Interviewer: The target is a hemerythrin-like domain-containing protein from Planctomycetales: MSDRIDRPVTINAAFLQELKEVNQELWQTLDNVRALCGQPLSMRLHSRSLVDLLARLRDLLAMHFALEEAFGYFHHAKEVEPEMDRSAKQLRAQHSPLYLRASELADRAENFWRERDDAMLTAVLPVGVDQFVRDLLQHEAGENELIYRTLYESIGVAD

The starting design is a 90-residue minibinder: MLSEDEFVEAIIDFLEELLENAEDPLVKYYLRVIIFALERRRNYAREILSFYLEEVREDENLSEEARRFLISIIEQLIEIVDRYERRRRR

Predicted starting complex, target first:
Amino acid sequence: MSDRIDRPVTINAAFLQELKEVNQELWQTLDNVRALCGQPLSMRLHSRSLVDLLARLRDLLAMHFALEEAFGYFHHAKEVEPEMDRSAKQLRAQHSPLYLRASELADRAENFWRERDDAMLTAVLPVGVDQFVRDLLQHEAGENELIYRTLYESIGVAD
Amino acid sequence: MLSEDEFVEAIIDFLEELLENAEDPLVKYYLRVIIFALERRRNYAREILSFYLEEVREDENLSEEARRFLISIIEQLIEIVDRYERRRRR
Repeated sequence: MSDRIDRPVTINAAFLQELKEVNQELWQTLDNVRALCGQPLSMRLHSRSLVDLLARLRDLLAMHFALEEAFGYFHHAKEVEPEMDRSAKQLRAQHSPLYLRASELADRAENFWRERDDAMLTAVLPVGVDQFVRDLLQHEAGENELIYRTLYESIGVAD
Repeated sequence: MLSEDEFVEAIIDFLEELLENAEDPLVKYYLRVIIFALERRRNYAREILSFYLEEVREDENLSEEARRFLISIIEQLIEIVDRYERRRRR
């Protein structure tokens, strides 16, 4: 009765909509973190909120990666061609290190808050956030390129 | 006999308990992504667990202790799913 035998995950509108919604919240949460980190007085006055936002960001990142890994384009890249399969595997391999960095940011923020270390909070956390954002954006650009190539391969046969 | 939804919920509850007690950040990561996937695709529990078993085997950032723990958990869950599906066919 189960249809889970040999049913690969396929792209559908409901899946893509959920991915977009998680992405929207992910980027909104990151924007909120960056806004606080850009204003040292706001960081100190709202440090509990900043800690909560970083924990949320970490959790949203895991949800985003889960959608990509279990249901998204990575499952089917190998059925298109070996180069796309290797690219998908390389991108998936970046997920756990990116999560580790988000987790480290959340833990550091919690620790600075608990210890009332405003100097380290304002000096260290914005740098770590900026570095994380740059690497996440590069990762997302790589995924967008893979998606474009996959769709182009599907359509490009029609010359 | 539990319905498929109740059965998957029991698996999720078990994983959530492990997550609450986990300390290694990558153990937490894998538990979170498996839970999230099961919540969204309950009909695909076997496929989800198989996918993450392979991801865990290949993740060079896992310590060997964390890797062995996750493999053990995922393999046990796969056996439980396989047993449940065999019982449903009888």

How does it sit?

Designer: Every structure and outcome here is computed, not measured. The binder's second helix lies along a largely helical target surface. Its Pro25 and Leu26 cover the target's Leu100, Tyr29 nestles among the target's Ala62, Phe65, Ser96 and Tyr99, and Val33 and Phe36 meet the target's Ala66. From the third helix, Tyr52 and Glu55 reach the target's Glu69 and Arg92.

Interviewer: With aspartate in place of the binder's Pro25, asparagine in place of Arg41 and tyrosine in place of Asn61, does binding go down?

Designer: Yes, predicted binding falls sharply, and no reliable complex emerges. Pro25 rests on the target's Leu100 and Arg41 on its Phe71, while Asn61 only grazes the surface. A charge beside leucine may be costly, but the changes come together.

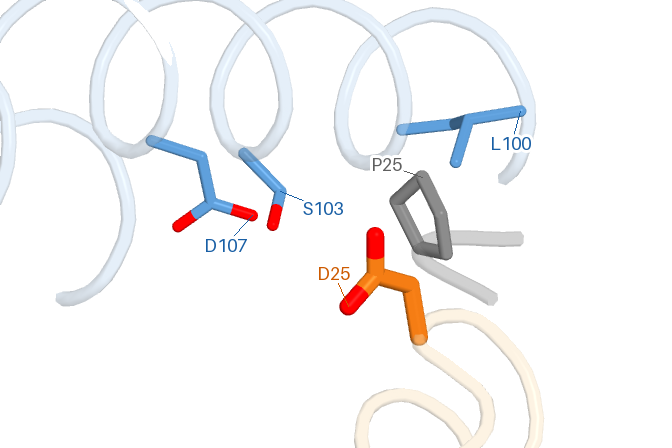
Aspartate in place of Pro25 near the target's Leu100, Ser103 and Asp107, with the old side chain gray, the new orange and target residues blue. Dashes in these pictures mark polar contacts in a single prediction; the text goes by what most predictions agree on, which may be fewer bonds.

Interviewer: Is binding lost with asparagine in place of both Pro25 and Tyr52, and valine in place of Asp59?

Designer: Yes, it is predicted to decline steeply, with no dependable pose. The variant removes the proline on the target's Leu100 and the groups hydrogen-bonding to its Glu69 and Ser96. Any of these could matter.

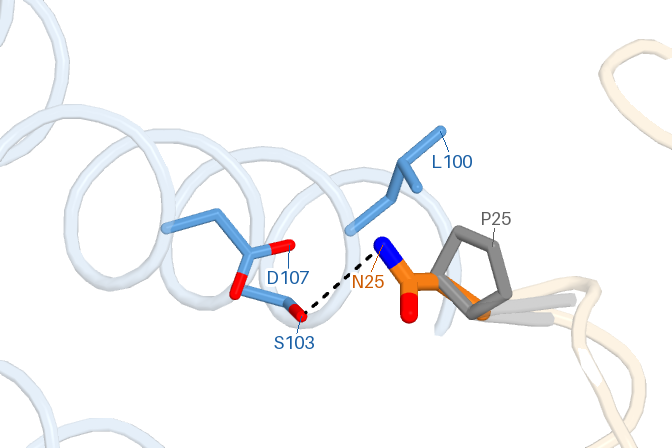
Asparagine in place of Pro25, with the target's Leu100, Ser103 and Asp107.

Interviewer: Assess whether leucine in place of Tyr29 damages binding.

Designer: It does; modelled binding suffers badly and the placement becomes uncertain. Leucine probably cannot fill the space between the target's Phe65 and Tyr99 as a flat ring does, and it cannot make the tyrosine's hydrogen bond to the target's Glu69.

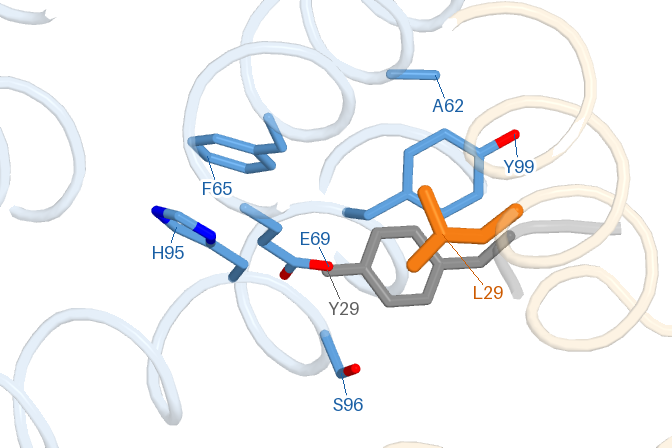
Leucine in place of Tyr29, among the target's Phe65, Glu69 and Tyr99.

Interviewer: Is binding worse or better with phenylalanine in place of Tyr29 and valine in place of Ile48?

Designer: Much worse in the prediction, with no trustworthy pose. The ring stays, but the hydroxyl bonding to the target's Glu69 goes, and the side chain on its Phe71 shrinks. Either loss might unsettle this design.

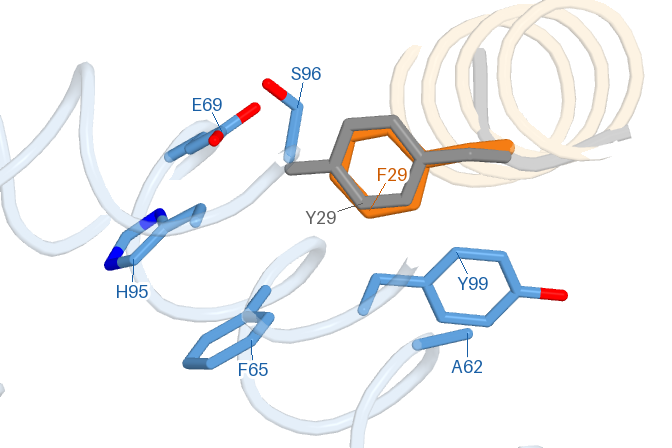
Phenylalanine in place of Tyr29, near the target's Phe65, Glu69 and Tyr99.

Interviewer: Does binding drop with arginine in place of Leu26, tyrosine in place of Val33 and lysine in place of Tyr52?

Designer: Yes, the predicted drop is large, and the binder finds no clear seat. Arginine brings charge toward the target's Leu100, tyrosine may crowd its Ala62 and Ala66, and Tyr52's bond to its Glu69 goes.

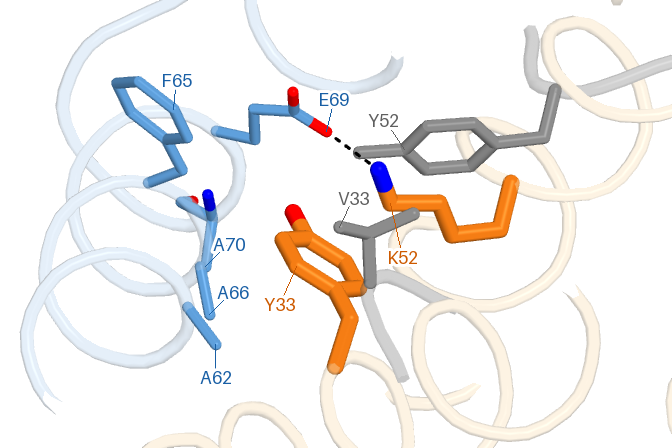
Tyrosine in place of Val33 and lysine in place of Tyr52, near the target's Ala62, Ala66 and Glu69.

Interviewer: Is binding lost with tyrosine in place of Asn61 alone?

Designer: No, the prediction shows a gain, making this the best design so far. The loop asparagine only brushes the target's Ser96 and Pro97, whereas tyrosine lies against Pro97. Aromatic rings pack well on proline, which plausibly explains it.

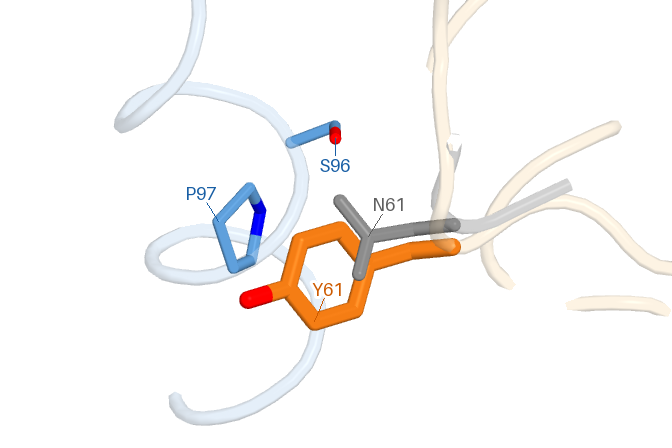
Tyrosine in place of Asn61, beside the target's Ser96 and Pro97.

Interviewer: Assess whether serine in place of Leu26, phenylalanine in place of Asp59 and glutamine in place of Tyr61 damage binding.

Designer: They do; expected binding suffers heavily, and no convincing pose remains. Together they give up the leucine on the target's Leu100, the hydrogen bond to its Ser96 and the ring on its Pro97.

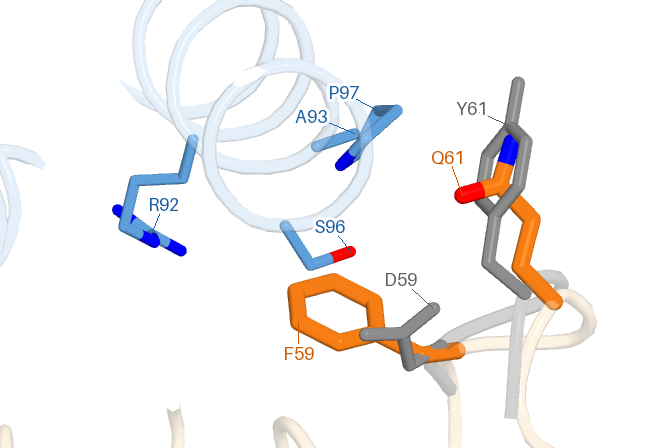
Phenylalanine in place of Asp59 and glutamine in place of Tyr61, laid onto the earlier pose near the target's Arg92, Ser96 and Pro97.

Interviewer: Is binding worse or better with lysine in place of Val33 and valine in place of Arg40?

Designer: Far better, as modelled, and both changes carry forward. Lysine keeps valine's contacts with the target's Ala62 and Ala66 and adds a salt bridge to its Glu69. Val40 settles against the target's Glu18 and Phe71, where arginine by now only skims Phe71. Both may help, although Phe36 leaves the target's Ala66.

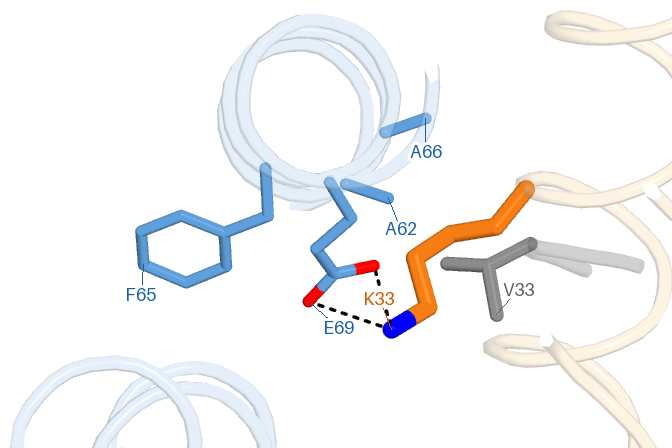
Lysine in place of Val33, with the target's Ala62, Ala66 and Glu69.

Interviewer: With lysine in place of Ala37 and valine in place of Tyr52, does binding go down?

Designer: Yes, far down in the prediction, with no settled pose. Ala37 sits just off the target's Ala70, perhaps leaving little room for lysine, and valine cannot replace Tyr52's hydrogen bond to the target's Glu69.

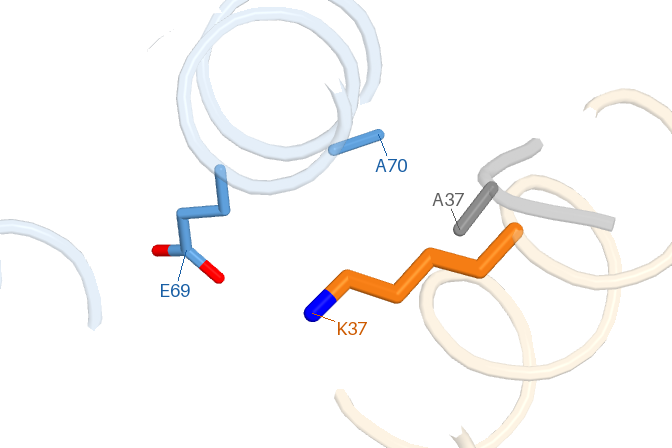
Lysine in place of Ala37, near the target's Glu69 and Ala70.

Interviewer: Is binding lost with arginine in place of Tyr61?

Designer: Yes, computed binding declines greatly, and the pose is unreliable. The tyrosine now covers the target's Pro97 and Leu100, and a long, charged side chain probably suits that nonpolar patch poorly.

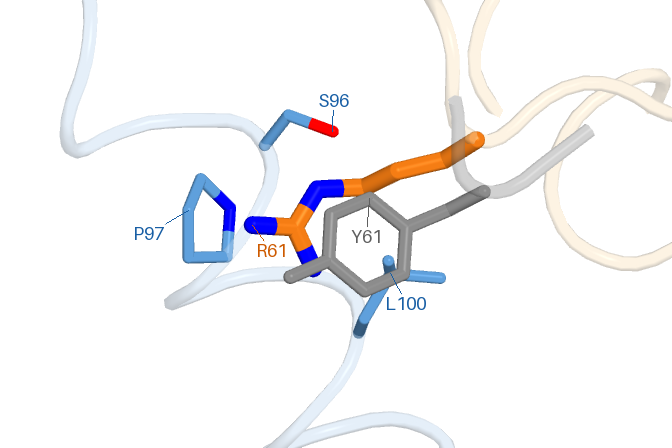
Arginine in place of Tyr61, near the target's Ser96, Pro97 and Leu100.

Interviewer: Assess whether isoleucine in place of Leu26, histidine in place of Arg32 and serine in place of Val40 damage binding.

Designer: They do, severely, in the model. Isoleucine keeps the target's Leu100 but loses its Ser96, histidine touches the target's Asp59 without arginine's salt bridge, and serine hardly reaches its Phe71. The binder's Pro25 and Lys33 also lose packing, so the loosening seems widespread.

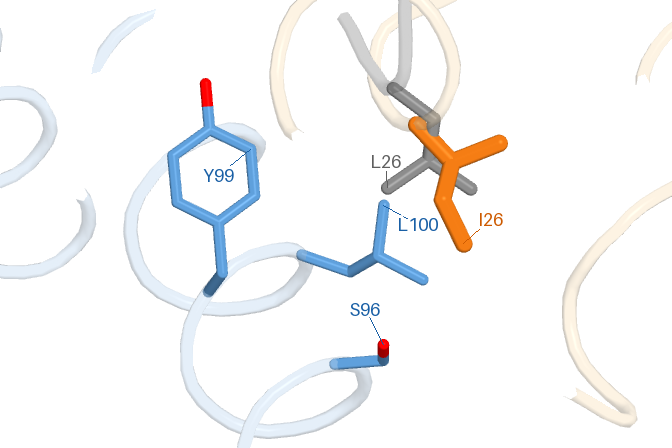
Isoleucine in place of Leu26, with the target's Ser96, Tyr99 and Leu100.

Interviewer: Is binding worse or better with methionine in place of Lys33 and valine in place of Glu55?

Designer: Predicted to be much worse. Methionine still touches the target's Glu69, but the salt bridges to that residue and to its Arg92 both disappear. The binder shifts, drawing Tyr29 off the target's Ala62 and Phe65. Extra packing by Phe36 apparently cannot compensate.

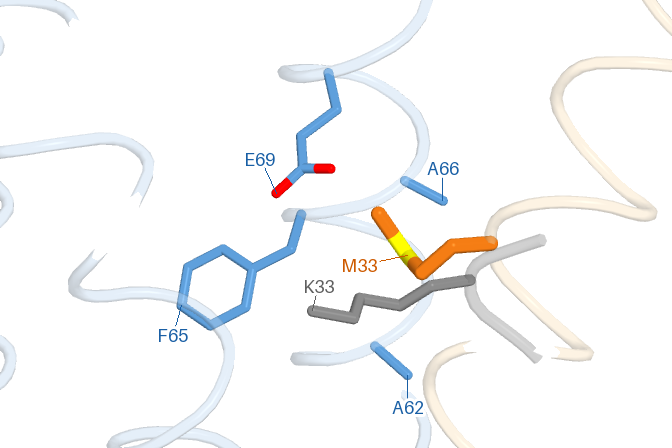
Methionine in place of Lys33, among the target's Phe65, Ala66 and Glu69.

Interviewer: Does binding fall with valine in place of Pro25, threonine in place of Lys33 and tryptophan in place of Glu47?

Designer: Yes, predicted binding falls a long way. Valine adds contact with the target's Tyr99 and tryptophan with its His75, but threonine loses the salt bridge to its Glu69. That loss is a likely contributor, though it isn't isolated.

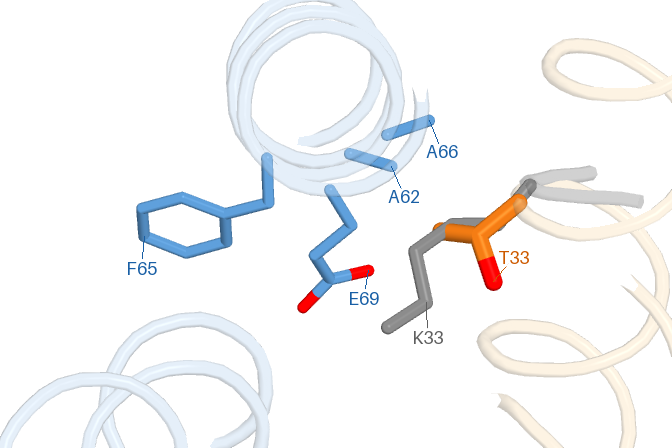
Threonine in place of Lys33, near the target's Ala62, Ala66 and Glu69.

Interviewer: Is binding lost with methionine in place of Phe36 and aspartate in place of Glu47?

Designer: Yes, it declines in the prediction. Methionine keeps the target's Met63 and Leu67 and adds its Ala66, while aspartate gives up only a faint touch on the target's Arg4 and Ile5. The contacts don't explain this result.

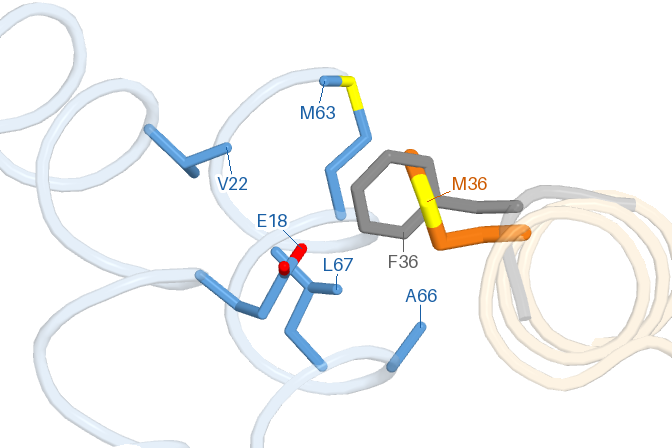
Methionine in place of Phe36, with the target's Met63, Ala66 and Leu67.

Interviewer: Assess whether phenylalanine in place of Tyr29, valine in place of Phe36 and asparagine in place of Arg41 damage binding.

Designer: They don't; predicted binding improves, and this becomes the best design so far. The pose shifts. Phe29 adds the target's His95, Val36 adds its Ala66, and Asn41 trades its Phe71 for Phe74 and a hydrogen bond to the backbone of its Ala70. No single change can take the credit. Unlike in the earlier phenylalanine variant, Tyr29 has already given up its bond to the target's Glu69, which Lys33 now engages, so the hydroxyl may be dispensable.

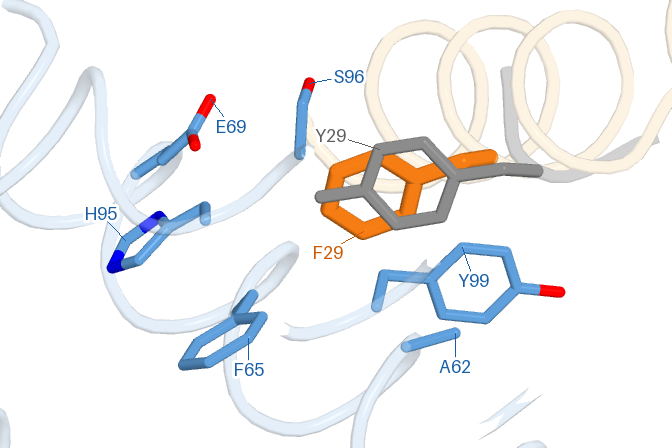
Phenylalanine in place of Tyr29, among the target's Phe65, His95 and Tyr99.

Interviewer: Is binding worse or better with methionine in place of Tyr44, valine in place of Ile48 and asparagine in place of Tyr61?

Designer: Neither; it is predicted to stay about level, and the changes are not kept. Methionine and valine both maintain contact with the target's Phe74. Asparagine holds its Pro97 and swaps Leu100 for Ser96, suggesting the ring at 61 is not essential here.

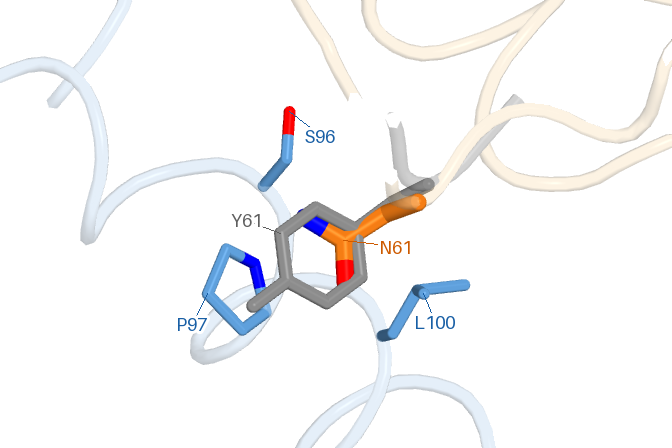
Asparagine in place of Tyr61, near the target's Ser96, Pro97 and Leu100.

Interviewer: With asparagine in place of Tyr52 and aspartate in place of Glu55, does binding go down?

Designer: Yes, modelled binding weakens. Asparagine seems too short to keep the hydrogen bond to the target's Glu69. Aspartate still pairs with the target's Arg92 but sits near Glu69, where like charges repel. The binder's Tyr61 also slips off the target's Leu100.

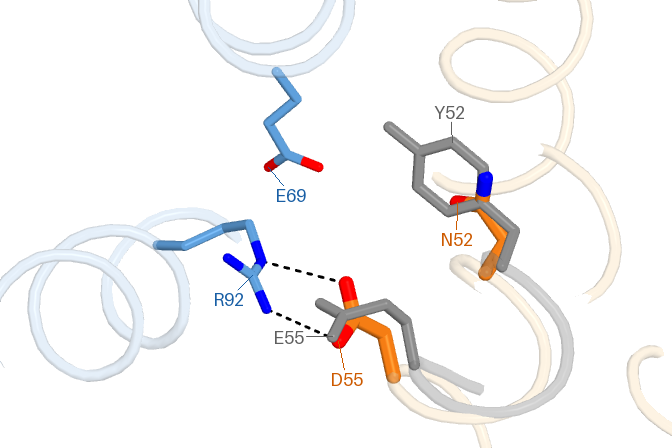
Aspartate in place of Glu55 and asparagine in place of Tyr52, with the target's Glu69 and Arg92.

Interviewer: Is binding lost with glutamine in place of Phe29, isoleucine in place of Tyr44 and leucine in place of Tyr52?

Designer: Yes, predicted binding drops steeply, leaving no credible pose. Glutamine puts a polar group where the ring fits between the target's Phe65 and Tyr99, leucine cannot hydrogen-bond to its Glu69, and isoleucine alters the cover on its Phe74. The first two seem the likelier causes.

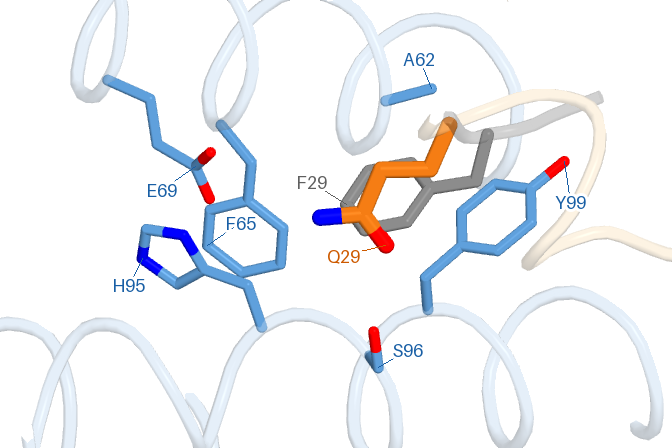
Glutamine in place of Phe29, laid onto the earlier pose among the target's Phe65, His95 and Tyr99.

Interviewer: Which design comes out best overall?

Designer: The one carrying Phe29, Lys33, Val36, Val40, Asn41 and Tyr61. Its modelled interface is confident, and its predicted binding is far better than at the start.

Its sequence is: MLSEDEFVEAIIDFLEELLENAEDPLVKFYLRKIIVALEVNRNYAREILSFYLEEVREDEYLSEEARRFLISIIEQLIEIVDRYERRRRR

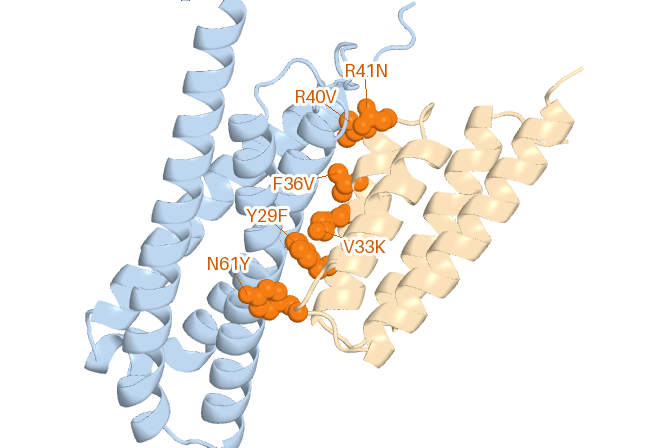
The whole final complex, with the target pale blue, the binder pale orange and side chains that differ from the start as orange spheres.

Interviewer: What does this target want from a binder?

Designer: The predictions favor an aromatic ring at binder position 29, between the target's Phe65 and Tyr99, and polar partners for the target's charges: Lys33 and Tyr52 for Glu69, Glu55 for Arg92 and Glu58 for Lys89. They favor nonpolar cover of the target's Pro97 and Leu100 from Pro25, Leu26 and Tyr61, though asparagine can serve at 61. Compact valines at 36 and 40 suit the target's stretch from Met63 to Phe71, with Asn41 bonding to its backbone and positions 44 and 48 resting on its Phe74.

The predictions argue against leucine at 29 and arginine at 61, each unfavorable alone. Variants that make 25 or 26 polar, or replace Lys33 or Tyr52, also fare worse, but always alongside other changes, so those warnings are less certain.